Substitutions in an antibody Fv against Mammaliicoccus thioredoxin

This site on Mammaliicoccus thioredoxin posed a problem of mixed chemistry. Its last helix and tail set charged and amide side chains beside aromatic and aliphatic ones, so a binder had to cover nonpolar surface while finding partners for the polar groups it buried. All structures and outcomes here were predicted by computation, and none was measured.

Target: MKIIDSFDKLNEKIDAHAFTLIYVSSENCSVCKADHPIVQKMTEDYQIPAYEIVADQVPEAVGQLNLFTSPVVLLYYNQKEVHRQARIIDFDELQYRIEQITNL

Starting Fv: VH: EVQLLESGGGLVQPGGSLRLSCAASGFTFSDVAMSWVRQAPGKGLEWVSSIKPSDSIIYYADSVKGRFTISRDNSKNTLYLQMNSLRAEDTAVYYCARPHRLLEKGKYEDAVWGQGTTVTVSS VL: QAVLTQPASLSASPGASASLTCTLRSGISVGEYDIYWYQQKPGSPPQYLLRYLFVDIKQQGSGVPSRFSGSKDASANAGILLISGLQSEDEADYYCMIYERGNYVFGGGTKLTVL

Predicted starting complex, target first:
Amino acid sequence: MKIIDSFDKLNEKIDAHAFTLIYVSSENCSVCKADHPIVQKMTEDYQIPAYEIVADQVPEAVGQLNLFTSPVVLLYYNQKEVHRQARIIDFDELQYRIEQITNL
Amino acid sequence: EVQLLESGGGLVQPGGSLRLSCAASGFTFSDVAMSWVRQAPGKGLEWVSSIKPSDSIIYYADSVKGRFTISRDNSKNTLYLQMNSLRAEDTAVYYCARPHRLLEKGKYEDAVWGQGTTVTVSS
Amino acid sequence: QAVLTQPASLSASPGASASLTCTLRSGISVGEYDIYWYQQKPGSPPQYLLRYLFVDIKQQGSGVPSRFSGSKDASANAGILLISGLQSEDEADYYCMIYERGNYVFGGGTKLTVL
């Protein structure tokens, strides 16, 4: 997943696509490191745009999107947040929501 | 023009096997999920199986699990359904379908169904 | 108990409106599902009409007239397909469908007659 280093760039990516996954990690987060390859594979399997922000490096995103834990997974459809999970990610639920929204 | 063309249907005895094919044209086949849906004579629609753009994600209806295998060959733009251990209740028209999906902001890929291929399982 | 229940038939006059219902069984809620609608004419494959997403966003099929619209009735636990300004070519079988964790489930269908 490509890392995005500002909230403005993040919004540009969300605006550029009909459907986008945003992965939110933090520095020194072992769960984030463990979950990253699972999220990456899922986005590749469904061929969906996916981007990462490191919350420590993008404080505006933390405040604007209420990203006070990590990891966080966000799904955006037509520039609207339609799904969110934080801390402990249920990957079966994430897969279901991707399928439900995109028909992929 | 987008087209889906099913083939491989026919008359088969119970316990027999058939392999259905669906030739796709007019779109990027590797980018889309594909499904098989069947309709028994005089009955409603029943979903059979789906395969995602990655062929590692596959779903089956409970009625066909262990007997049917869906697959795709992206180099030939072809979807397959291998049907084994056929039963009388598998008698139906089998449709190949590409689901409707949103590609880009303001653009759509319309849902498309083939004309179907008929499978008859009878002694 | 069927997962999706549709009336077997419905009749309406040209120019009137028809409201086709798709009721989910108890134990599941219409608010959690996308409701898909398909039209099927005799001797033809089904055609996609529209879907109504669980986030209350509608996606209309390309070339589907605006007189076809979708909604949900939470109190009835049902998806609704409304067809206004009925025309003779709207006479067909109509199926609803939901996606449930890898499975697609169809309703039994409604035969719409335009008299």

Numbering ran sequentially along each chain, not by an antibody scheme. Each mutant was compared with the parent sequence, the best design up to that point.

The first mutant was heavy-chain R101L/light-chain R101I. The heavy-chain arginine had rested on target L104, while the light-chain one had formed a salt bridge with target E93 and lain against Y96. It scored far below the parent sequence and gave no reliable pose. Loss of the salt bridge may have contributed.

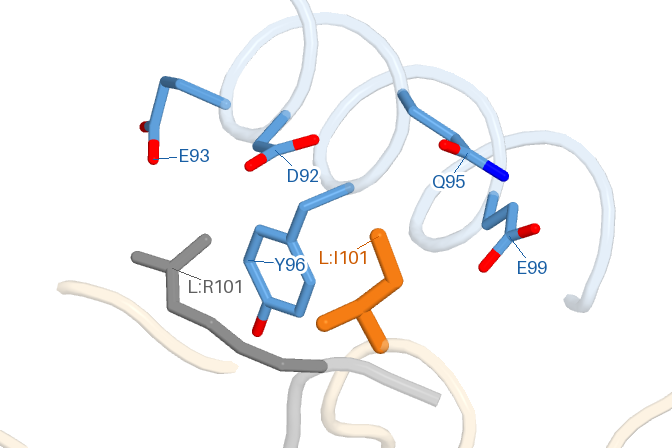
Light-chain R101I near target E93 and Y96, with the old side chain gray, the new one orange and target residues blue. The close-ups each come from a single predicted structure, whose polar contacts are dashed; only those that persist from model to model count as bonds in the text.

In heavy-chain I57T/E104R, the isoleucine had leaned on target Y46 and the glutamate had grazed target A16 and A18. The pair was expected to hurt. No dependable placement emerged, though threonine plausibly offered the tyrosine ring less nonpolar surface.

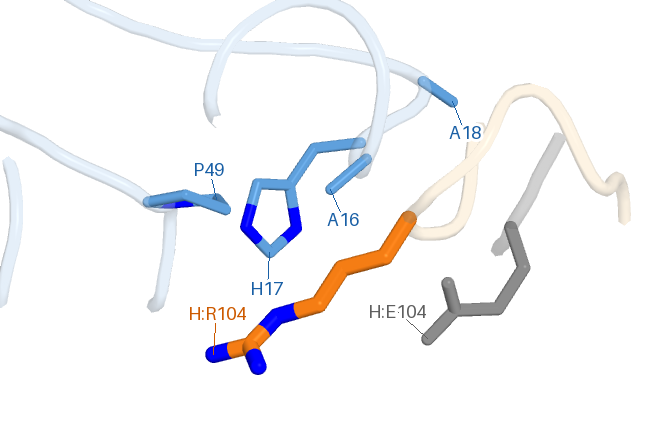
Heavy-chain E104R, overlaid on the parent pose, near target A16, H17 and A18.

Light-chain E100I/R101Y replaced a glutamate at the edge of target Y96 and the arginine contacting target E93 and Y96. This mutant scored below the parent sequence. Its pose was uncertain, but tyrosine could not have supplied the arginine's positive charge.

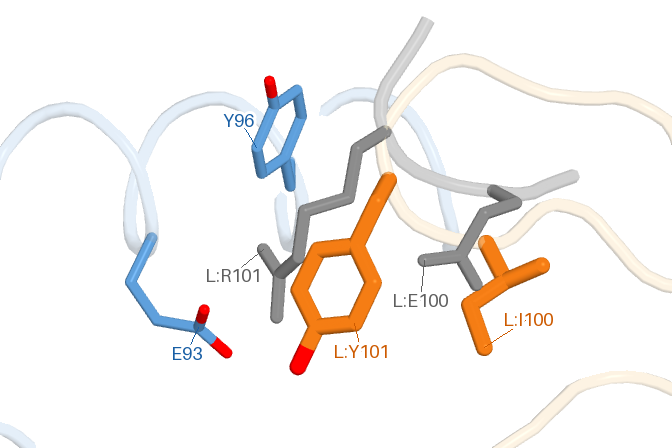
Light-chain E100I/R101Y with target E93 and Y96.

Heavy-chain D31E/R101V lengthened an aspartate that brushed target Q47 and L104, and shortened the side chain resting on L104. It was expected to hurt binding, and the model was too uncertain to show why.

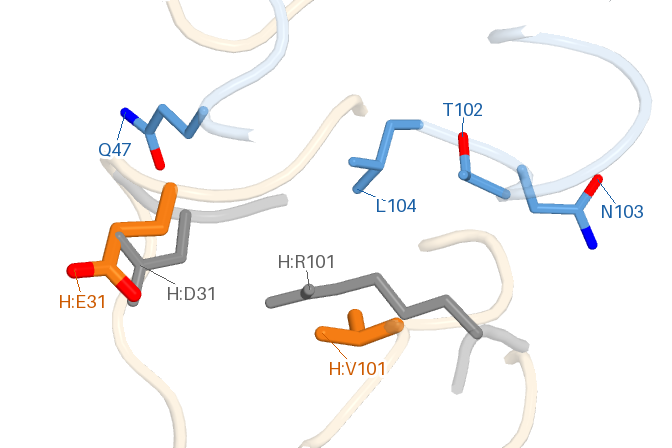
Heavy-chain D31E/R101V, overlaid on the parent pose, near target Q47 and L104.

Heavy-chain D31E/R101K revisited those contacts with a lysine. It scored about level with the parent sequence and was not kept. The glutamate only skimmed target L104, and the lysine target T102. Since the previous mutant differed only in having valine, heavy-chain position 101 appeared to prefer a long, positive side chain.

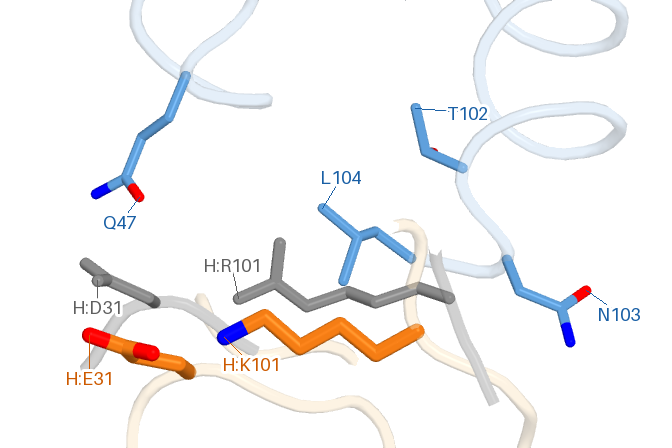
Heavy-chain D31E/R101K near target Q47, T102 and L104.

Next came heavy-chain R101I/light-chain Y99D. The arginine had touched target L104, and the tyrosine had packed against and hydrogen-bonded to target Y96 and E99. The mutant scored below the parent sequence, without a trustworthy pose. Placing a carboxylate near target E99 was one possible cause, and losing the arginine another.

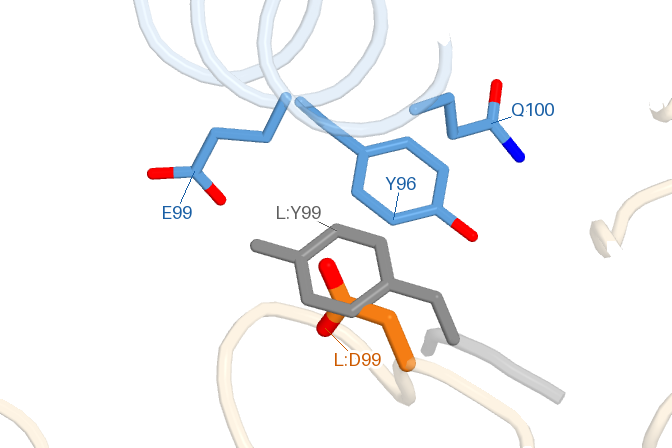
Light-chain Y99D near target Y96, E99 and Q100.

Heavy-chain P99G/L102P moved a proline along CDR-H3. The old proline had scarcely reached target N103, and the leucine had lain against target A18 and Y77. This mutant scored far above the parent sequence and replaced it. The new proline kept the leucine's partners and added target F19 and T102, while heavy-chain S54 gained hydrogen bonds to target D45. Freeing one point in the loop and stiffening another may have improved its fit, though neither substitution was tested alone.

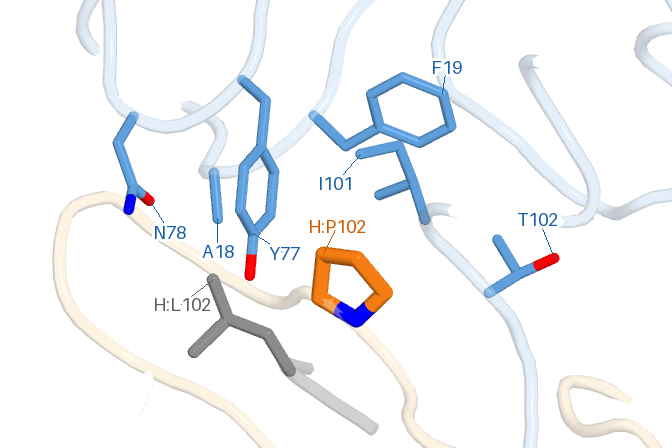
Heavy-chain L102P among target A18, F19, Y77 and T102.

Heavy-chain Y59W/light-chain Y99L changed two tyrosines that hydrogen-bonded to target E99, the heavy-chain one also to Q95. The pair was expected to hurt greatly. Tryptophan kept the E99 bond but lost Q95, and leucine kept the packing but could not bond to E99. The hydroxyl groups therefore seemed useful on this polar face of the helix.

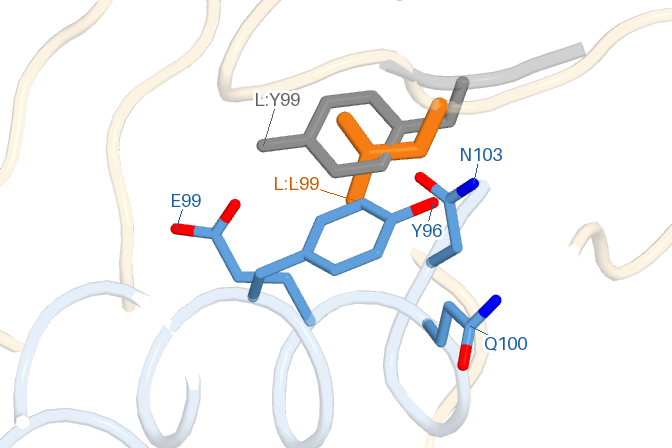
Light-chain Y99L near target Y96 and E99.

In light-chain D34S/F54M, the aspartate had hardly met target Q100, whereas the phenylalanine had covered target R97, Q100 and I101. The result scored far below the parent sequence. Serine remained marginal, methionine found no lasting contact, and neighbouring light-chain residues lost contacts with target Y77 and V82. A flexible chain probably could not seat CDR-L2 as the flat ring had.

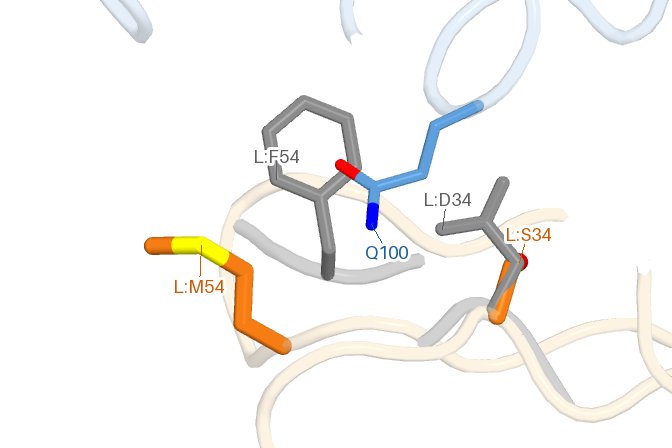
Light-chain D34S/F54M near target Q100, with the old binder overlaid on the new pose.

Light-chain R51L/Y99D replaced a framework arginine, hydrogen-bonded to target Y77 and the I101 backbone, along with the tyrosine on target Y96 and E99. It too scored far below the parent sequence. Leucine made no stable contact, and aspartate kept the backbone bond to Y96 but sat close to the negative E99. Charge repulsion likely compounded the lost bonds and packing.

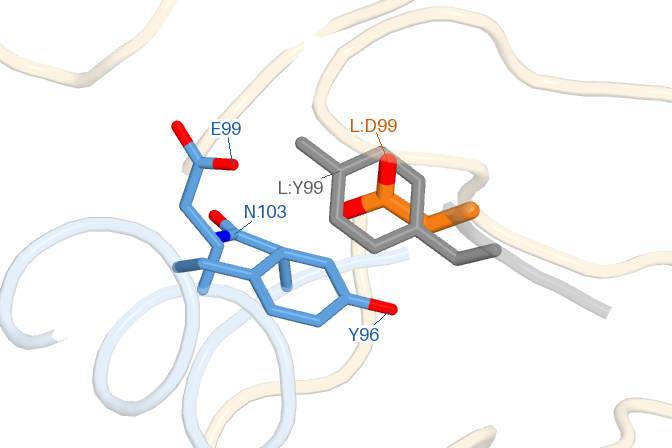
Light-chain Y99D near target Y96, E99 and N103.

Heavy-chain K52Q/E104R altered a lysine lying against target Y46 and E99 and a glutamate skirting target A16 to A18. These substitutions were expected to hurt. Glutamine retained only Y46, and arginine stayed peripheral, so the contacts gave no clear cause.

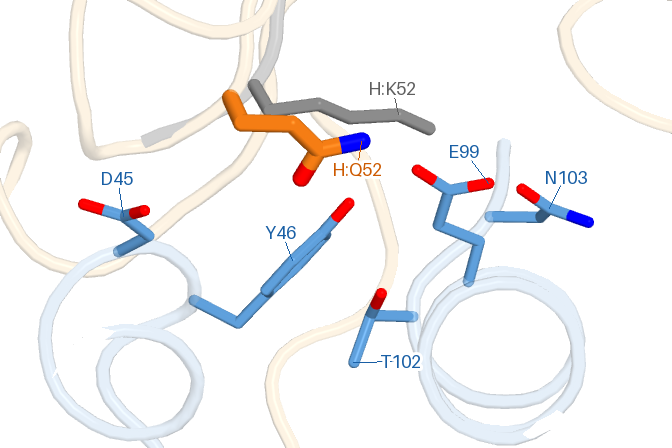
Heavy-chain K52Q near target Y46, E99 and N103.

Light-chain R51V/Y99T put small branched residues in place of the arginine bonded to target Y77 and I101 and the tyrosine on target Y96 and E99. Scoring far below the parent sequence, it could not be placed reliably. Both side chains were probably too short to reproduce the old contacts.

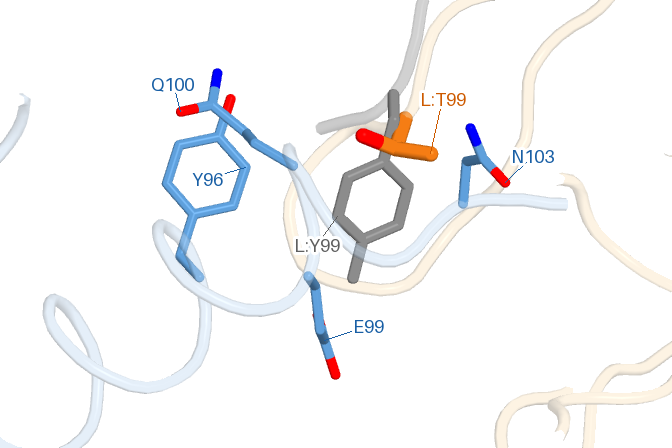
Light-chain Y99T near target Y96, E99 and Q100.

Heavy-chain K52Q/light-chain D34S changed the lysine on target Y46 and E99 and the aspartate at the fringe of target Q100. The combination was expected to help and became the parent sequence. Glutamine kept Y46 and hydrogen-bonded to target N103, while serine bonded to Q100. Neutral polar groups apparently suited these amides. Each substitution had earlier appeared in a losing mutant without these bonds, suggesting that its value depended on the accompanying change.

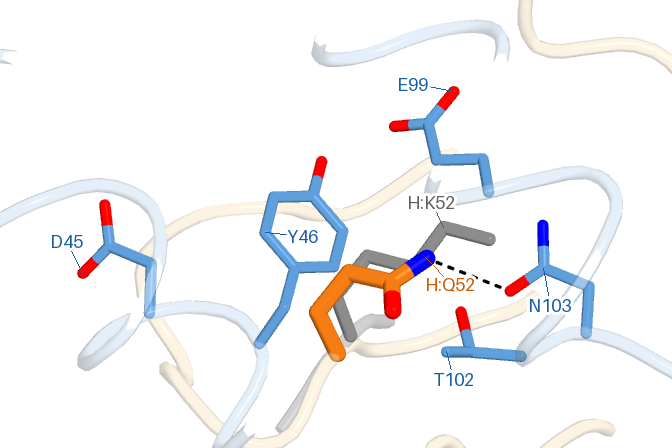
Heavy-chain K52Q with target Y46, E99 and N103.

Light-chain S34G/Y36F removed the hydroxyls from two residues bonded to target Q100, the tyrosine having also touched target L104. It scored below the parent sequence. Glycine only grazed Q100 and phenylalanine settled against target N103, making the lost hydrogen bonds the likely cost.

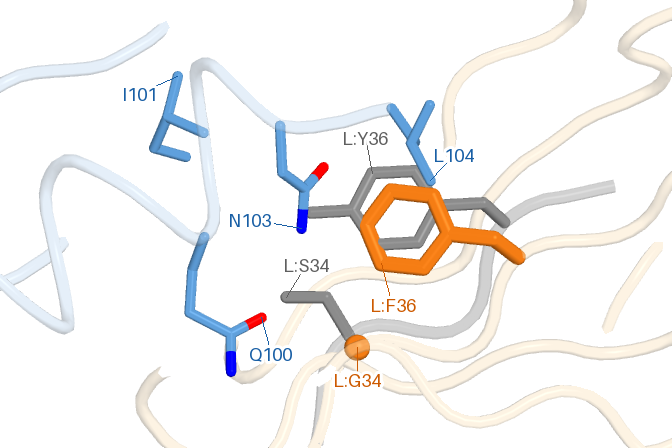
Light-chain S34G/Y36F near target Q100, N103 and L104.

In heavy-chain I57T/light-chain Y99H, the isoleucine had contacted target D45 and Y46, and the tyrosine target Y96, E99 and Q100. The mutant was expected to hurt badly. Threonine bonded to target Q95 instead, histidine lost the E99 bond and Q100 packing, and light-chain S34 lost its bonds to Q100. The new bond presumably could not offset these losses.

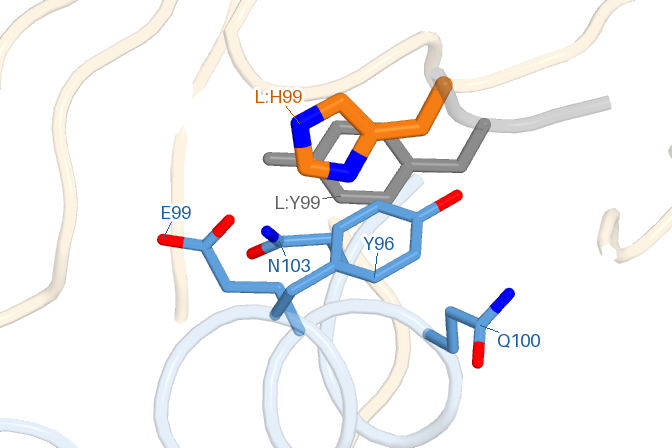
Light-chain Y99H near target Y96, E99 and Q100.

The best design carried heavy-chain K52Q/P99G/L102P and light-chain D34S. It scored far above the starting Fv, with a confidently predicted interface.

Final Fv: VH: EVQLLESGGGLVQPGGSLRLSCAASGFTFSDVAMSWVRQAPGKGLEWVSSIQPSDSIIYYADSVKGRFTISRDNSKNTLYLQMNSLRAEDTAVYYCARGHRPLEKGKYEDAVWGQGTTVTVSS VL: QAVLTQPASLSASPGASASLTCTLRSGISVGEYSIYWYQQKPGSPPQYLLRYLFVDIKQQGSGVPSRFSGSKDASANAGILLISGLQSEDEADYYCMIYERGNYVFGGGTKLTVL

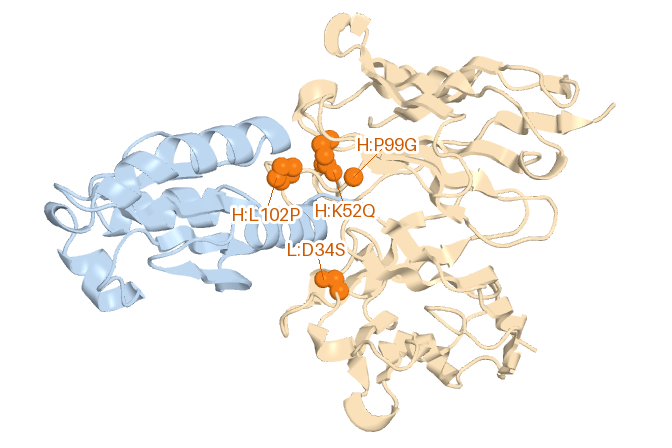
The final complex, with the target pale blue, the binder pale orange and side chains that differ from the start as orange spheres.

Along the target's last helix, the predictions favored aromatic packing combined with polar partners: tyrosines at light-chain 99 and heavy-chain 59 for target E99, phenylalanine at light-chain 54 over target R97 and Q100, and arginine at light-chain 101 opposite target E93. Target Q100 and N103 were best served by neutral hydrogen-bonding residues, namely light-chain S34 and Y36 and heavy-chain Q52. Around that core, the favored design kept light-chain R51 reaching target Y77 and I101, heavy-chain I57 against target Y46, and a long positive residue at heavy-chain 101. It also paired heavy-chain G99 with P102, which lay against target F19.

The predictions disfavored an acid beside target E99 and mutants that traded these rings and arginines for smaller or aliphatic side chains. Because substitutions came in pairs, these preferences for single positions remained inferences.